# Designing a minibinder for ubiquitinyl hydrolase 1

Target, ubiquitinyl hydrolase 1 from Strongyloidoidea (possibly a single domain): MGPPTPNTPSNSGFKFYHERQKKQLCLLHALNNLFQAPRFSKNDLDRLCEQMDKSAWWNAHRSFIGLGDYDANVLMAAVDKFGYTCTWFDRRSDPKIIQHEKIFGYIFNVPSESFFPFIKKRHWLSVIRFNGNQFVNLDSKLSYPQRVNNFNQFAEDLLTNGNTLILIHKREDVCI

Starting binder: QEPDRRYYGGFDAEFVSNRAKQNLRDLLPKVKDPAERAEIRELLAAPDTEENADKMYELLDKLYAR

Predicted starting complex, target first:
């Protein structure tokens, strides 16, 4: 069927396209929330995964399991379909160096709760910039989008805890 | 509690319209029906109003549903 029920803030607030997570499809929702449209279905992502599995590049890229995460490769392939690319932000750098006007959106990879404490789950979420320097957290686990009061502090806190920030931008733009 | 809506509104028609137009521009090369292509182009040229943004998202929902 179509995307999940749209999520809206109160009548007095901003409205954004927001998919709430109903299952373990957080990358799908992060992508659609990033693009502010239901650009991808589960079948679309499954097809991308199939193409990667069948490709000679997949066999050559199996060593990435130790260096990168399979979902990150799907993320890169998905945004590439629309002329965007991913830049991994160096955790040691100050988020102030980001040229926000050149960024399409921000993808964070953060811990997620697991039933077994020794199993470490990861979760993808997206943040976008609007109205100049205002930011909204479109995390699919949220009931509705939430403003990010201080993006640099939000990003710095996550990076200091060892999490990942990926900048989504057009291939031709230099964003740092 | 309230039904989720995939809308924008009220406070920043320009942002919502610009994002909707960006989505339509990205989709246009993949739409083959000449009438749909013409509709997209007409909306891309339209003013940045809440009403036009709503029309764009209705079209986007339709196009992405197929």
């Amino acid at each position: 069927m179509g995307p999940p029920t749209p999520n809206t803030p109160s009548n007095s607030g901003f409205k954004f396209y927001h998919e709430r997570q109903k299952k373990q499809l957080c990358l799908l929702h992060a992508l659609n929330n990033l693009f502010q449209a239901p650009r991808f279905s589960k079948n679309d992502l499954d097809r991308l995964c199939e193409q990667m599995d069948k490709s000679a590049w997949w066999n050559a890229h199996r060593s990435f399991i130790g260096l990168g995460d399979y979902d990150a490769n799907v993320l890169m392939a998905a945004v590439d379909k629309f002329g965007y690319t991913c830049t991994w932000f160096d955790r040691r750098s100050d988020p102030k160096i980001i040229q926000h006007e050149k960024i399409f959106g921000y993808i964070f990879n953060v811990p997620s709760e697991s039933f077994f404490p020794f199993i470490k789950k990861r979760h993808w979420l997206s943040v976008i910039r609007f109205n100049g320097n205002q930011f909204v957290n479109l995390d699919s686990k949220l009931s509705y989008p939430q403003r990010v009061n201080n993006f640099n502090q939000f990003a710095e806190d996550l990076l200091t805890n060892g999490n990942t920030l990926i900048l989504i931008h057009k291939r031709e733009d230099v964003c740092i | 509690q309230e039904p989720d809506r995939r809308y924008y509104g009220g406070f920043d028609a320009e942002f919502v319209s610009n994002r909707a137009k960006q989505n339509l521009r990205d989709l246009l090369p993949k739409v083959k029906d000449p009438a749909e292509r013409a509709e997209i182009r007409e909306l891309l040229a339209a003013p940045d109003t809440e009403e036009n943004a709503d029309k764009m998202y209705e079209l986007l929902d339709k196009l992405y549903a197929r």

All structures and binding effects here are predicted by computer, not measured in a laboratory.

## The opening loop and helix 1

### What do Y7D and D12S do to the starting binder?

Prediction: The mutant ranks lower than the start, which remains the reference, the best design so far. Binder Y7 rests against target K15, and binder D12 against target N131. With both side chains shortened, no reliable binding pose emerges, and either swap could be responsible.

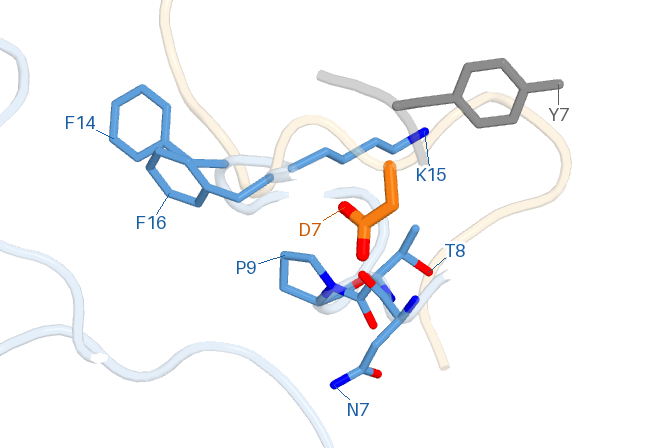
Y7D overlaid near target F14, K15 and F16, with the old side chain gray, the new one orange and target residues blue. Dashes in these pictures mark polar contacts in a single prediction; the text counts only contacts that most of the models share.

### How does F11T fare?

Prediction: It ranks higher and becomes the reference. In the binder's loop, F11 only grazes target S12, G13 and F14, and the smaller, polar T11 just brushes target N131. Elsewhere, binder D26 gains a salt bridge to target K170. Removing a little-used ring may let the helix settle better.

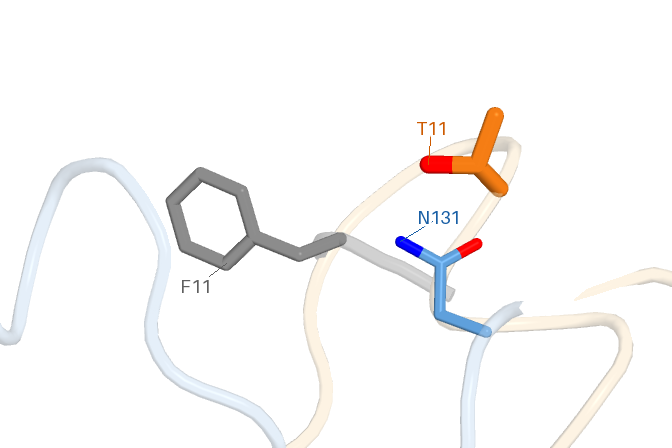
F11T overlaid beside target N131.

### What follows from Q1E with N23Q?

Prediction: This pair ranks far lower and is dropped. Binder Q1 has no steady contact, whereas N23, on helix 1, hydrogen-bonds to target R39 and the backbone of target F35. The mutant has no dependable pose. Glutamine's extra carbon may misplace the amide, though N23Q is not tested alone.

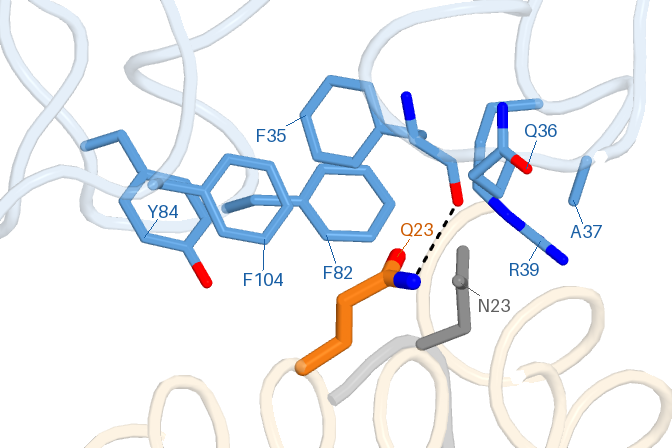
N23Q among target F35, Q36, A37 and R39.

### What about Y7F with F15M?

Prediction: The ranking is much lower, so the reference stays. Binder Y7, against target K15, loses its hydroxyl. Binder F15, which lies on the hydrophobic target residues F16, I128 and F130, trades its ring for a flexible chain. No trustworthy pose results, and the two effects cannot be separated.

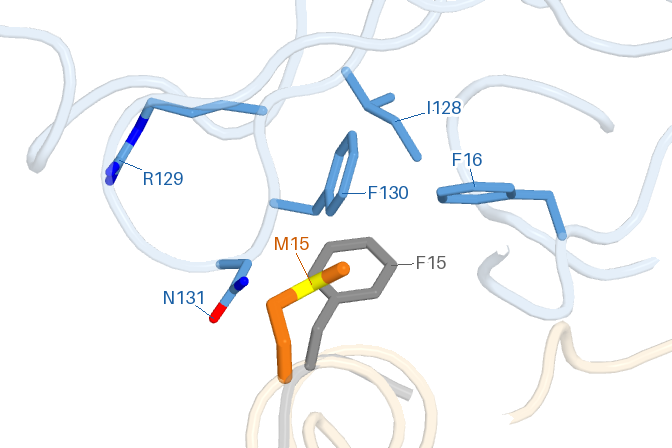
F15M overlaid near target F16, I128 and F130.

## The binder's two ends

### Where do Q1N and Y64M leave the design?

Prediction: They leave it far lower, and neither is kept. Binder Q1 makes no lasting contact, but Y64, on helix 3, packs against target A37, P38 and R39 and hydrogen-bonds to R39. Methionine has neither ring nor hydroxyl, making it the likelier reason that the pose becomes uncertain.

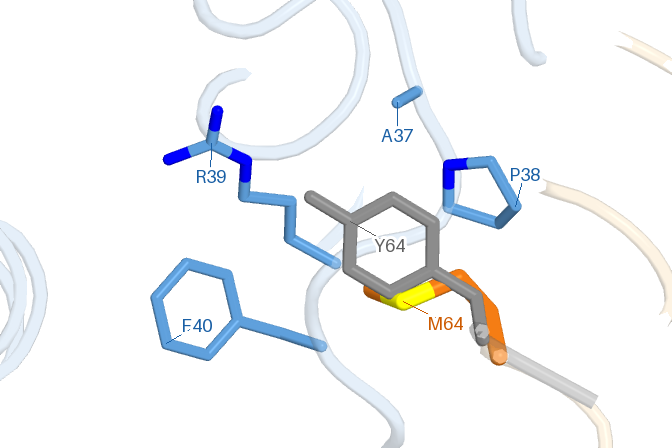
Y64M beside target A37, P38 and R39.

## Helix 1 and its neighbors

### What happens with F15N and R19F?

Prediction: The mutant ranks far higher and is the new reference. Binder F15 gives up target F16, I128 and F130, while N15 touches target F14 and hydrogen-bonds to the backbone of target K15. Binder R19 loses hydrogen bonds to the target backbone at L34 and F104, and F19 packs against target F16, Q36 and I128.

In effect, the ring covering the hydrophobic patch moves one helical turn along, where it may fit better, although neither swap can be credited alone. Binder V16, K30 and Y57 also gain contacts, with target K15, K81 and A37 respectively.

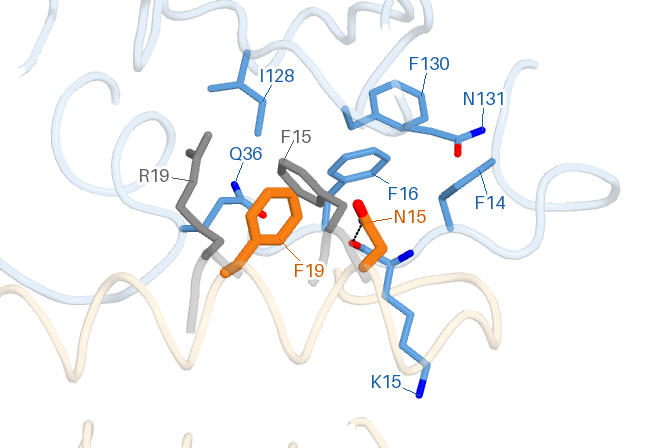
F15N and R19F near target F14, K15, F16, Q36 and I128.

### How do D12F and Y57Q compare?

Prediction: Together they rank much lower and are discarded. Binder D12 touches target F14 and shares a backbone hydrogen bond with target G13. Binder Y57, on helix 3, lies against target A37 and hydrogen-bonds to the backbone of target Q36. No convincing pose remains, perhaps because phenylalanine crowds the target loop or glutamine lacks tyrosine's reach.

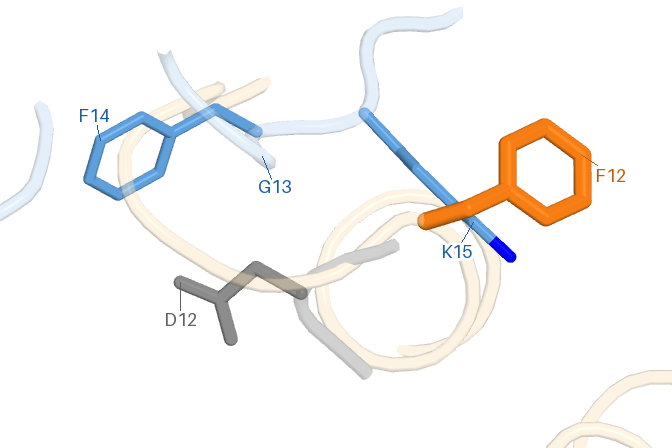
D12F overlaid near target G13, F14 and K15.

### What is the effect of Q22V with K30H?

Prediction: Far lower is where this mutant ranks, leaving the reference in place. Binder Q22 only skims target R39, Y84, F104 and K170. Binder K30 leans on target F82 and hydrogen-bonds to the backbone of target K81. The mutant yields no reliable pose. Valine is a poorer helix former and histidine is shorter than lysine, so either might contribute.

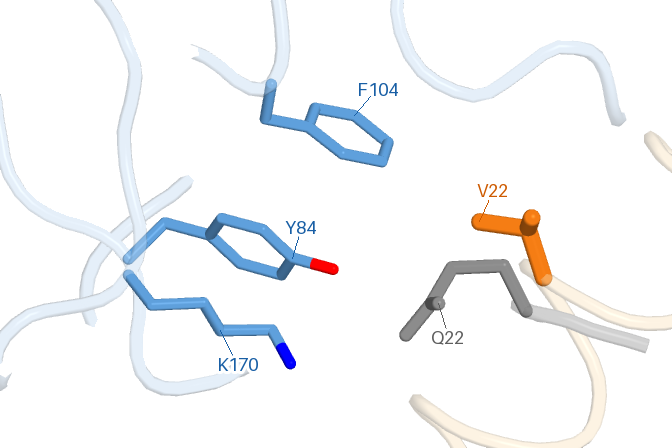
Q22V overlaid near target Y84, F104 and K170.

### And K30E by itself?

Prediction: It ranks about level with the reference and is not adopted. Binder E30 keeps neither of lysine's contacts with target K81 and F82, which therefore seem dispensable. That casts some suspicion on Q22V in the previous mutant, though histidine may behave differently from glutamate.

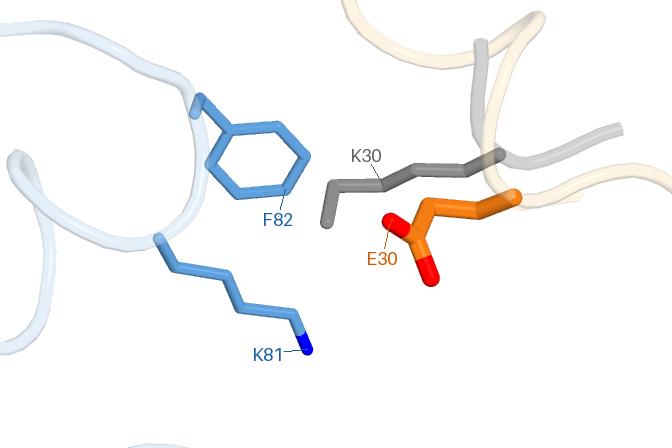
K30E beside target K81 and F82.

### What does D12V do alone?

Prediction: This single swap ranks far lower and is set aside. The binder no longer has a clear pose, where D12 meets target G13 and F14 in the reference. Valine could in principle make the same backbone hydrogen bond, so contacts do not fully explain the drop. Aspartate may suit the start of helix 1 and the nearby positive charge of target K15.

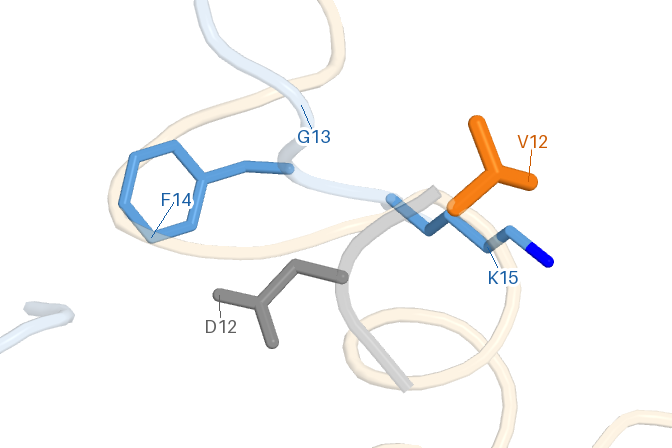
D12V overlaid near target G13, F14 and K15.

### How does the binder take F19N with N23W?

Prediction: The result ranks much lower, and both swaps are dropped. Binder position 19 loses the ring that covers target F16, Q36 and I128. At 23, bulky tryptophan replaces the amide bonded to target F35 and R39. Either change could explain the lack of a credible pose.

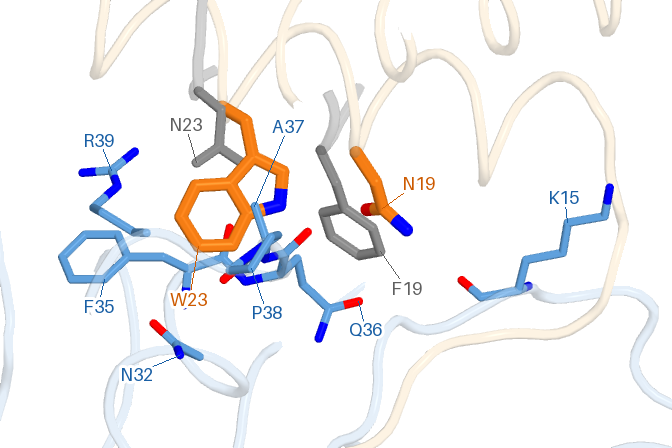
F19N and N23W overlaid near target F35, Q36 and R39.

## The opening loop

### What comes of R5S and G9V?

Prediction: The pair ranks higher and is carried forward as the reference. Binder R5 grazes target H18 and R20, while S5 has no steady partner. Binder G9 brushes target F14 and K15, while V9 brushes target N131 and G132, and the pose shifts. Such faint contacts do not explain the gain, though less charge repulsion or a stiffer loop might.

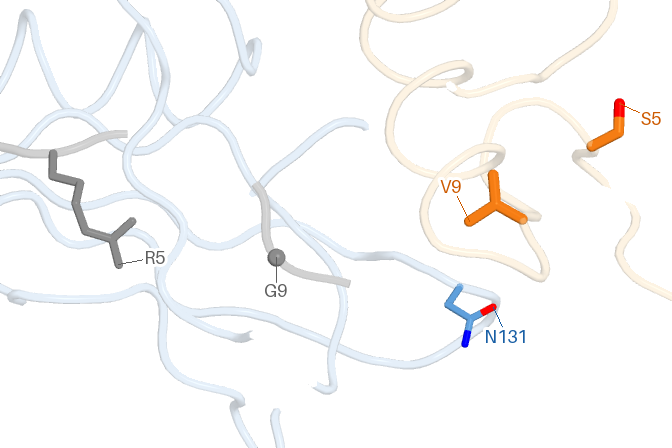
R5S and G9V overlaid, with target N131.

## The middle of helix 1 and its surroundings

### How do F19K and E50D rank?

Prediction: They rank far lower, so the reference holds. Binder K19 keeps target Q36 but loses F16 and I128, plausibly because a charged chain suits hydrophobic partners poorly. On helix 3, D50 forms a salt bridge with target K15, which E50 hardly reaches. The pose shifts and a few other contacts appear, but binder D26 loses target Y84 and K170.

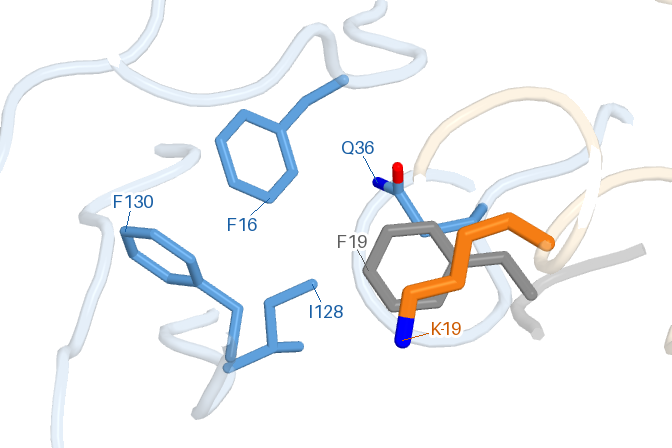
F19K near target F16, Q36, I128 and F130.

### What about F19L?

Prediction: The ranking falls much lower, and F19 stays. Binder L19 still touches target F16 and Q36 but not I128. The pose moves, and binder D12 stops packing against target F14. Since leucine is also hydrophobic, the size and flat shape of phenylalanine probably matter.

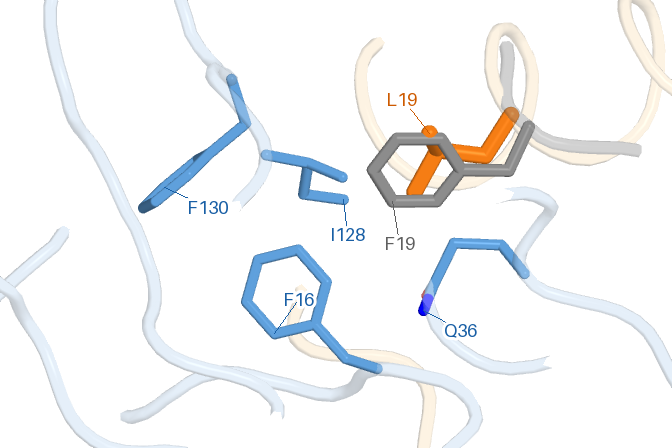
F19L near target F16, Q36, I128 and F130.

### What do Y7F and D26E do together?

Prediction: This mutant ranks far lower and is not kept. Binder Y7 lightly touches target I103, F104 and R129 through G132, while F7 grazes only R129 and G132. Binder D26 forms salt bridges with target R39 and K170 and hydrogen-bonds to target Y84, but the longer E26 retains only the R39 bridge.

In the shifted pose, binder R6 and N23 gain contacts, while Q22 and K30 lose theirs. Aspartate's length may be important, but Y7F could share the blame.

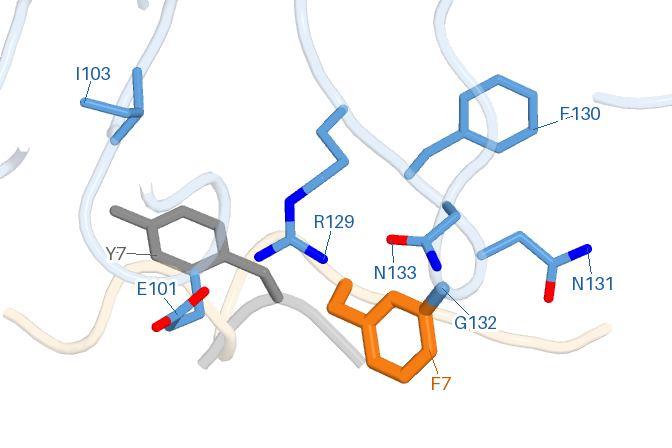
Y7F near target I103, R129, N131 and G132.

## The whole interface

The best design carries R5S, G9V, F11T, F15N and R19F. It ranks far higher than the start, and its interface is predicted with confidence.

Final binder: QEPDSRYYVGTDAENVSNFAKQNLRDLLPKVKDPAERAEIRELLAAPDTEENADKMYELLDKLYAR

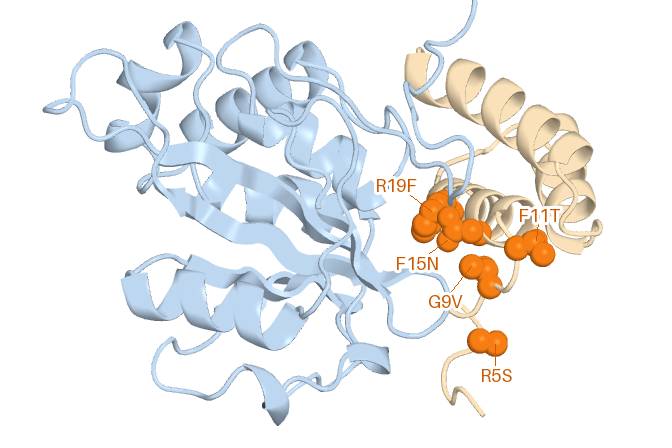
The final complex, with the target pale blue, the binder pale orange and the changed side chains as orange spheres.

### What does this target want from a binder?

The predictions favor phenylalanine at binder position 19, covering target F16, Q36 and I128, paired with asparagine at 15 against target F14. They also favor aspartate at 12, which in the final model forms a salt bridge with target K15. The clearest swaps to avoid are F19L and D12V, each ranking far lower alone.

The modelled polar network favors short side chains: binder N23 for target F35 and R39, and binder D26 for target R39, Y84 and K170, with binder Q22 also bonding to Y84. On helix 3, Y57 and Y64 supply rings and hydroxyls along target Q36 to R39. These positions are changed only in pairs, so their individual importance is inferred.

Binder position 30 tolerates either charge. In the opening loop, the predictions favor T11 and the S5 and V9 pair, with Y7 left in place, even though none makes close contact with the target.